Student: The target is a Clostridium FAD/NAD oxidoreductase, possibly just one domain: MSYKIFGKKKLMDEVYLIDIEAPDIVKTAKIGLFIIVKNNNEDNDISLEIIDYNKERKIITVVLQRIKDNIKKLELLKEGDFIFDIMGPFRVPYVKY

The starting design is a 94-residue minibinder: SMTEEQILTQLSNLFIAIIYQLEKKGGSMTKEEKKAYKEAIKLHKKTAKKLENNDYNEEKLKKLLKEVKKFYKKYPDVEQMNALRKFIEDVENQ

A model of the two together, with the target as the first chain:
Amino acid sequence: MSYKIFGKKKLMDEVYLIDIEAPDIVKTAKIGLFIIVKNNNEDNDISLEIIDYNKERKIITVVLQRIKDNIKKLELLKEGDFIFDIMGPFRVPYVKY
Amino acid sequence: SMTEEQILTQLSNLFIAIIYQLEKKGGSMTKEEKKAYKEAIKLHKKTAKKLENNDYNEEKLKKLLKEVKKFYKKYPDVEQMNALRKFIEDVENQ
């Protein structure tokens, strides 16, 4: 299943919010849980925090924070783009570099 | 049990969530909520700087956690603090 980017906005310097259509994940979403974004068969899976969700629209809002350079591909995502695969939600972050 | 890096990462995310939820209120923020909003931005910047610099010193982290505890206790009526309070309680109990 692919996950469509519904929107992206800058919250503050180095911090972006991404709205993702995720019907399966939104069912059990809670603020503070995490998702893992799979970028095809690459080794840069990235853990993002859920900070909001809308069950009616089947959208989760996740945080993209630039602290290190490991998120450059995700920074290029825009409205209408698709994410290959998303796992979650999880209570603890999984970090891959 | 969480490492110092994991604690700082979760703190950074929790501050961003508070900032986001208060910003959604916009002009509807009370004076207390505006104060909490500004202080959350300040604490997020401290936390993000430690992560950027790989500054995982245990004593500096203890000092930050004490500051965070004072922060949410100062604003008992700001519901957006609930996840932060629960996280700090969990960290203190490990």

How does it sit?

Tutor: Helix 1 lies across the target's strands, while helix 2 meets target M12, Q65 and I67. All structures and effects here come from comparing computed predictions, not from measurements. Each mutant is judged against the baseline, the best design so far.

Student: Binder S12, in helix 1, hydrogen-bonds to target Q65. Does S12->F improve recognition?

Tutor: No, predicted recognition worsens. The ring contacts target V15, Q65 and I67, but both S12's and binder H44's hydrogen bonds to Q65 disappear. The added packing apparently cannot repay them.

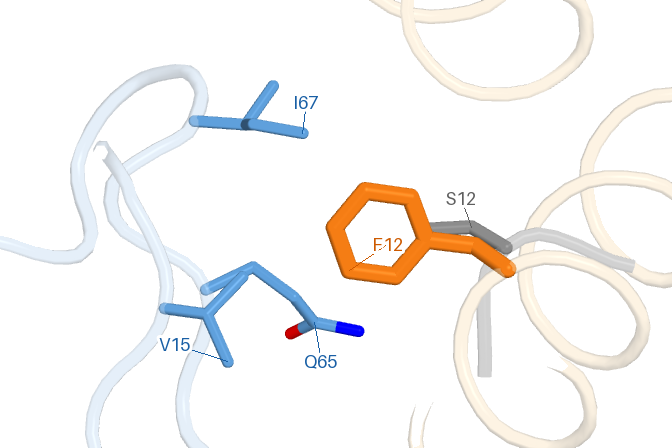
S12->F beside target V15, Q65 and I67, with the old side chain gray, the new orange and target residues blue. Dashes in these pictures mark polar contacts in a single prediction; the discussion ignores those that don't recur across predictions.

Student: Next door, binder N13 rests against target E49. Is N13->L worth it?

Tutor: Probably, yes; a gain in binding is predicted. Leucine keeps that contact and adds target F34 and V63, which likely suit a nonpolar partner. This becomes the baseline.

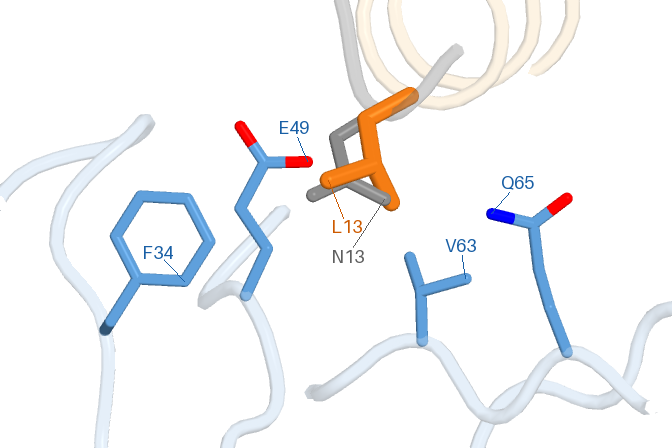
N13->L with target F34, E49, V63 and Q65.

Student: Binder loop residue Y56 hydrogen-bonds to target K68. Would Y56->W compromise the hold?

Tutor: Unlikely; the modelled hold stays about the same. Tryptophan makes no lasting contact, so that bond seems dispensable. Y56 stays.

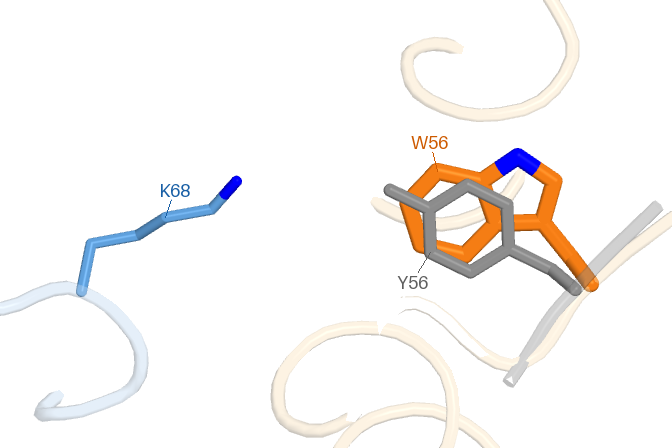
Y56->W with target K68.

Student: In helix 1, binder A17 touches target I51. Would A17->G bind any differently?

Tutor: Essentially no differently, by prediction. Glycine only grazes I51, suggesting that alanine's methyl contributes little. The baseline stands.

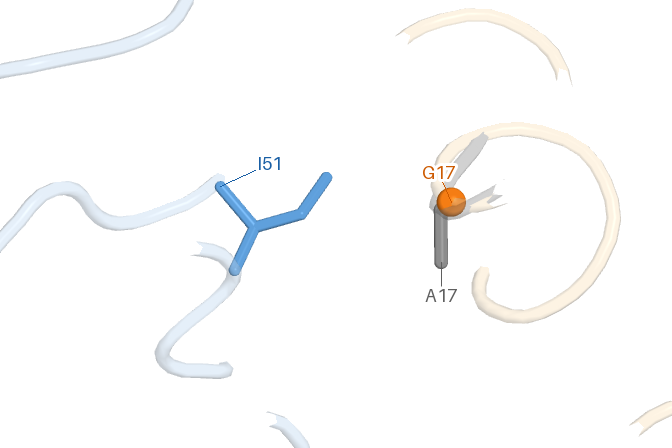
A17->G beside target I51.

Student: Binder I16 contacts target V15, V63 and Q65; binder Y20 meets target L17, I51 and D52; and H44, in helix 2, meets target M12 and Q65. Would swapping to I16->V + Y20->F + H44->M improve our hit?

Tutor: No, a large setback is predicted, with no reliable placement of the binder. Losing the hydrogen bonds to target D52 and Q65 may contribute, but this mutant cannot separate the substitutions.

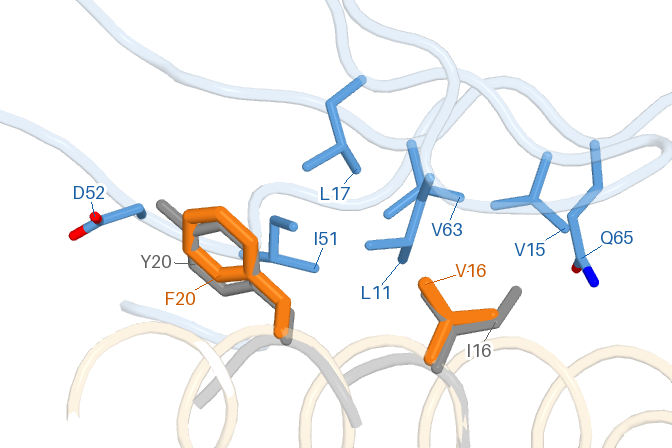
I16->V + Y20->F with target V15, L17, I51, D52, V63 and Q65.

Student: Binder Y20, in helix 1, both packs and hydrogen-bonds to target D52. How would you characterise the impact of Y20->I on the bound state?

Tutor: The modelled bound state is greatly destabilised. There is no trustworthy pose to read, though a shorter, branched side chain presumably cannot replace the ring and its hydroxyl.

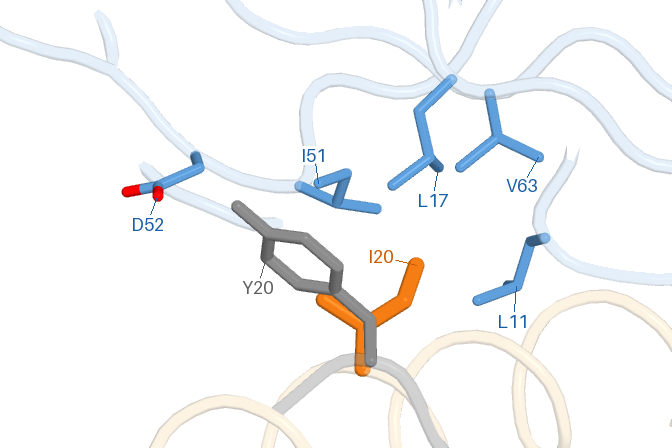
Y20->I with target L11, L17, I51, D52 and V63.

Student: In helix 2, binder L51 leans on target I67. Does L51->E improve recognition?

Tutor: No, it is predicted to worsen. Glutamate finds no steady partner, and the pose shifts: binder H44 moves from target M12 to I67, while binder Y37 and K45 reach target M12 and E14, respectively. A charge probably suits the nonpolar I67 poorly.

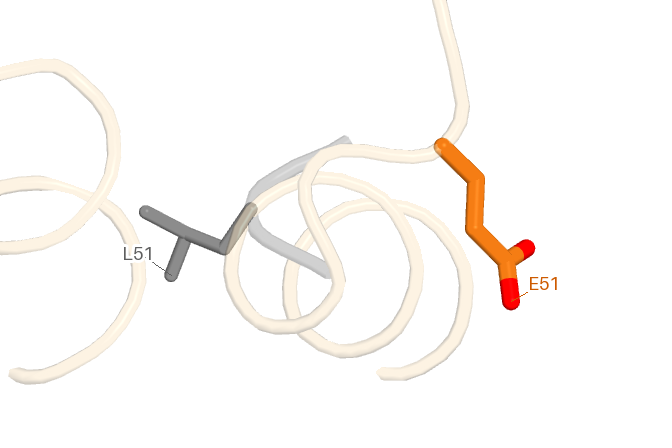
L51->E, with the old binder laid onto the new pose and no target residue near enough to draw.

Student: Back to binder Y20, against target L17, I51 and D52. Is Y20->V worthwhile?

Tutor: Probably not; binding is predicted to fall sharply. Valine retains target L17 and I51 but seems too short for D52. Binder L13 also leaves target F34, and a new salt bridge from binder E23 to target K9 does not compensate.

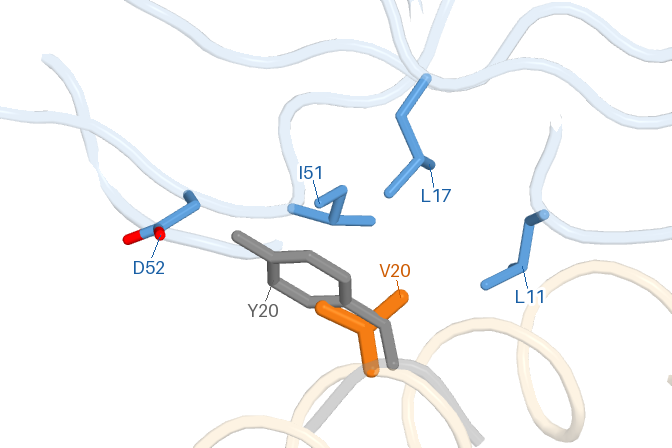
Y20->V with target L11, L17, I51 and D52.

Student: Along helix 1, E5 forms a salt bridge with target K68, S12 bonds to target Q65, and A17 touches target I51. Would E5->D + S12->Y + A17->S compromise the hold?

Tutor: Yes, a looser hold is expected. The bridge and hydrogen bond vanish, tyrosine lies against target Q65 and I67, and serine scarcely reaches I51. Bulk at position 12 may again be unwelcome, but no single substitution can be blamed.

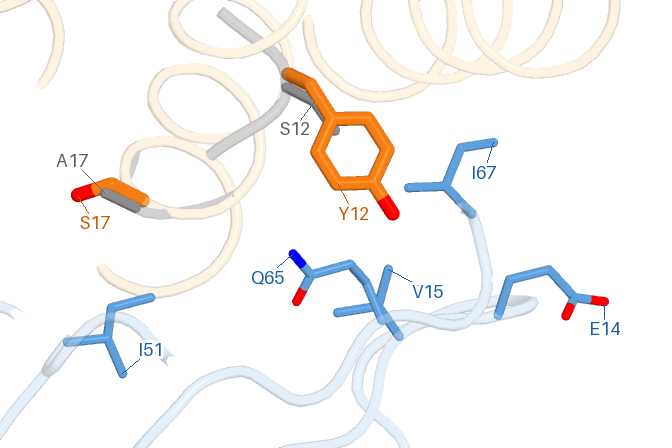
S12->Y + A17->S with target E14, V15, I51, Q65 and I67.

Student: Binder E23, late in helix 1, only brushes target L11. Would E23->V bind any differently?

Tutor: Yes, more strongly in the prediction, making it the baseline. Valine still hardly meets L11, while distant binder E52 now contacts target K68 and hydrogen-bonds to its backbone. The local contacts do not explain the gain.

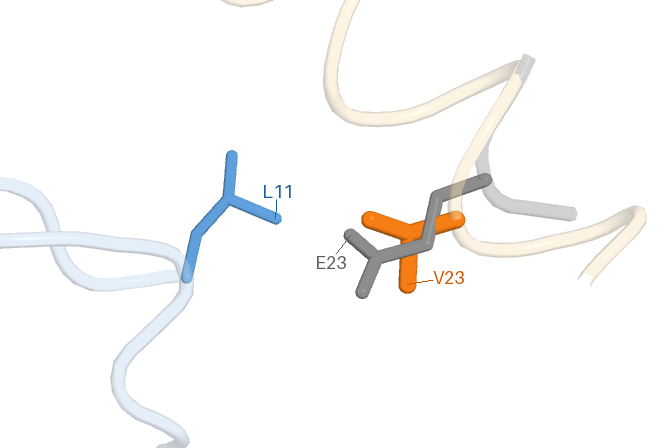
E23->V near target L11.

Student: Binder I16 sits on target V15, V63 and Q65, A17 on target I51, and E52 on target K68. Would switching to I16->N + A17->F + E52->D improve our hit?

Tutor: No, it is a major predicted setback, leaving no dependable pose. A polar group among valines, a crowding ring or a shortened acid could each contribute.

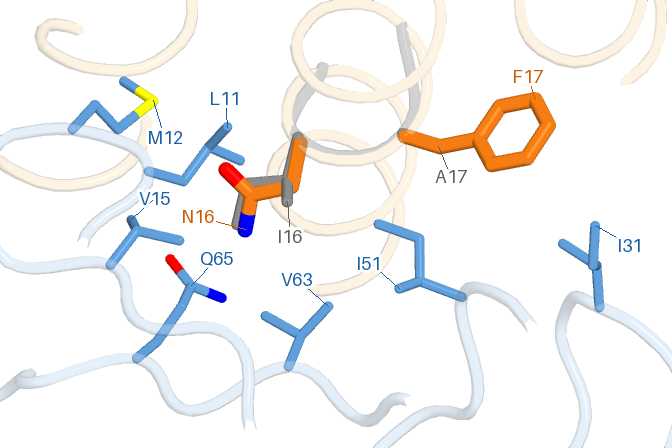
I16->N + A17->F laid onto the earlier design's pose, with target V15, I31, I51, V63 and Q65.

Student: Binder Y20 offers its hydroxyl to target D52. How does Y20->F alone affect the bound state?

Tutor: It is destabilised in the model. The ring still covers target L17, I51 and D52, but the hydrogen bond is gone, and binder E52 and N54 release target K68. The hydroxyl appears to matter.

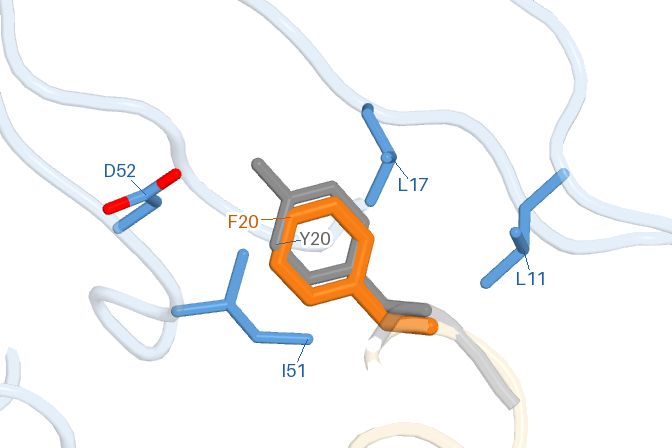
Y20->F with target L11, L17, I51 and D52.

Student: Binder E52, in helix 2, touches target K68 and bonds to its backbone. Does E52->W improve recognition?

Tutor: No, computed recognition worsens. Tryptophan lies against target I67 and K68, but neither it nor binder N54 hydrogen-bonds to K68. Extra bulk seems a poor exchange for those bonds.

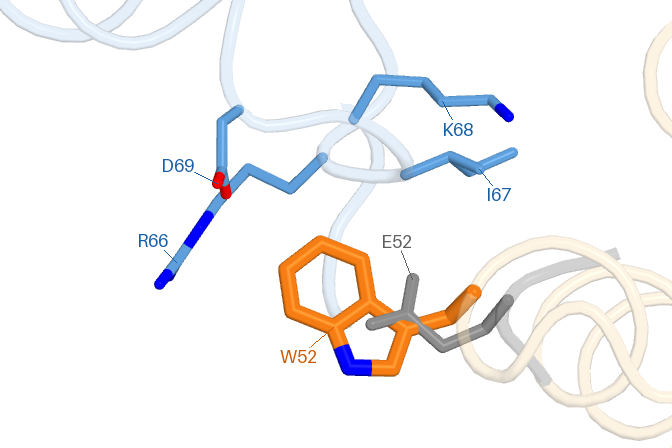
E52->W with target R66, I67, K68 and D69.

Student: I'm thinking about Y20->H, another ring for the site at target L17, I51 and D52. Worth it?

Tutor: Probably not; predicted binding falls. Histidine keeps those contacts, even the hydrogen bond, although binder E52 loses target K68. Having the bond is apparently insufficient, and tyrosine's size and reach may matter too.

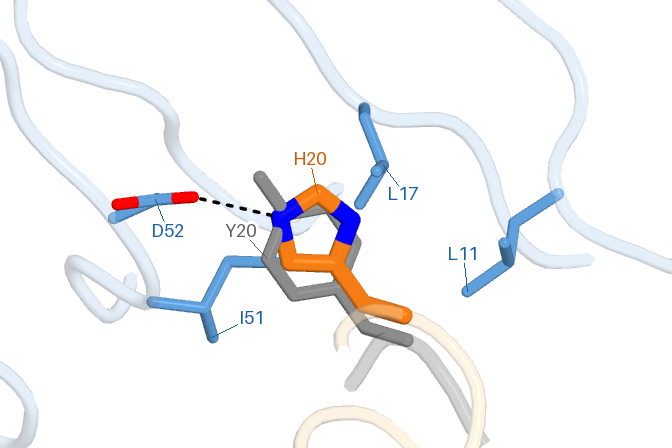
Y20->H with target L11, L17, I51 and D52.

Student: Binder loop residue N54 hydrogen-bonds to target K68. Would N54->L compromise the hold?

Tutor: Yes, that is the prediction. Leucine makes no persistent contact, and binder E52 also lets go of K68. The asparagine's amide may help position this region against the target's loop.

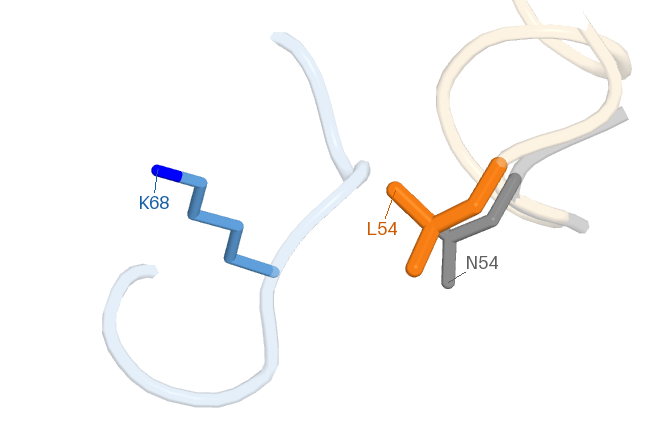
N54->L with target K68.

Student: In helix 1, I16 contacts target V15, V63 and Q65, A17 target I51, and I19 target L11 and M12. Would I16->V + A17->R + I19->V bind any differently?

Tutor: Yes, stronger binding is predicted, and all three enter the baseline. V16 meets target M12, V15 and V63, and V19 keeps its predecessor's partners. R17 stretches along target I31 and I51 and forms a salt bridge with target E49, while binder A48 gains target I67. Arginine's long stem and charged tip plausibly suit that mixed surface, but its contribution is not isolated.

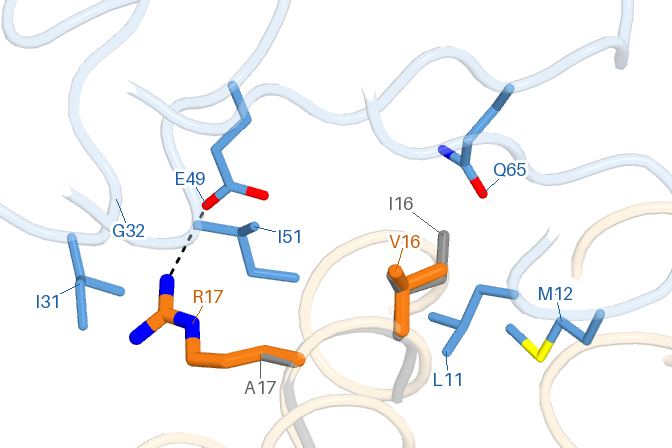
I16->V + A17->R with target M12, I31, E49, I51 and Q65.

Student: In this baseline, binder E52 rests on target I67. Would swapping to E52->G improve our hit?

Tutor: No, it is a lateral change by prediction, so E52 stays. Glycine hardly reaches I67, suggesting that this side chain adds little in the present arrangement.

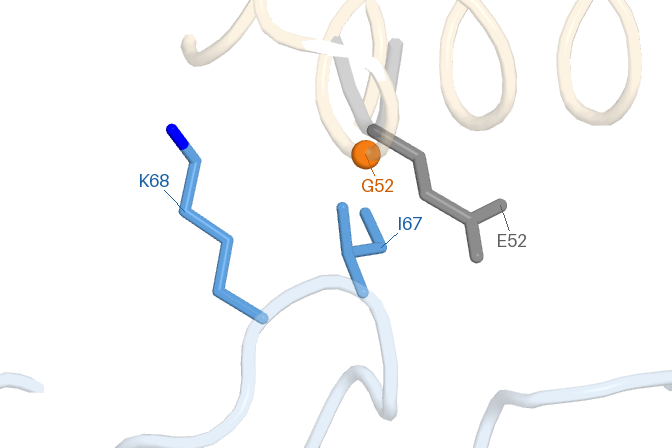
E52->G with target I67 and K68.

Student: Binder V19 contacts target L11 and M12. What is the impact of V19->S on the bound state?

Tutor: The modelled bound state is essentially unaltered. Serine merely skims M12, so this packing appears peripheral. V19 stays.

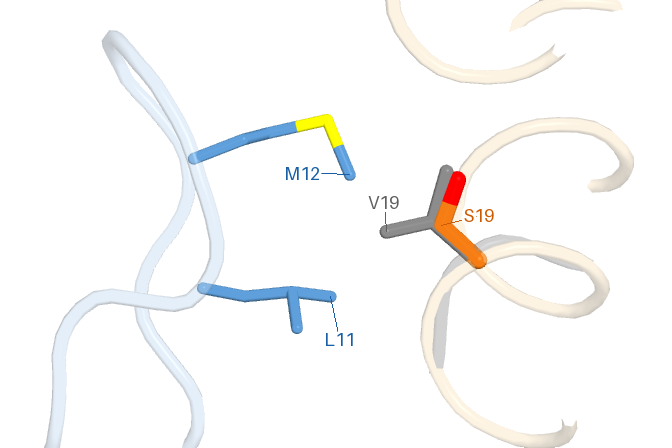
V19->S with target L11 and M12.

Student: Which design comes out best overall?

Tutor: The one carrying N13->L + I16->V + A17->R + I19->V + E23->V, which has a confidently modelled interface and is predicted to bind far better than the start: SMTEEQILTQLSLLFVRIVYQLVKKGGSMTKEEKKAYKEAIKLHKKTAKKLENNDYNEEKLKKLLKEVKKFYKKYPDVEQMNALRKFIEDVENQ

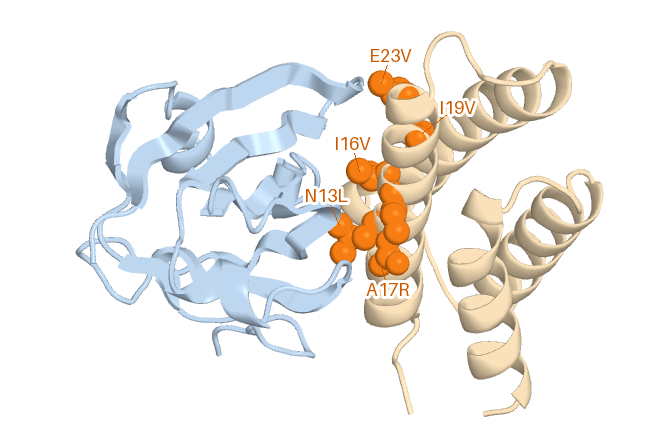
The final complex, with the target pale blue, the binder pale orange and side chains differing from the start as orange spheres.

Student: So what does this target want from a binder?

Tutor: The predictions favor a helix that covers the nonpolar faces of the target's strands while pairing with nearby polar groups. The clearest preference is tyrosine at binder position 20, lying on target L17 and I51 and bonding to D52. Other rings tested there fare worse, and isoleucine and valine far worse.

They also favor leucine at 13, against target F34 and V63, and valine at 23, for unclear reasons. Valines at 16 and 19 with arginine at 17, facing target E49, are favored as a set. Around this core, keep binder S12 and H44 bonded to target Q65, binder L51 on target I67, and binder N54 bonded to target K68.

Avoid large rings at 12 and 52, an acid at 51 and leucine at 54, and be cautious with polarity at 16, seen only in combination. Positions 19, 52 and 56 tolerate serine, glycine and tryptophan, respectively, so a visible contact need not carry much of the predicted binding.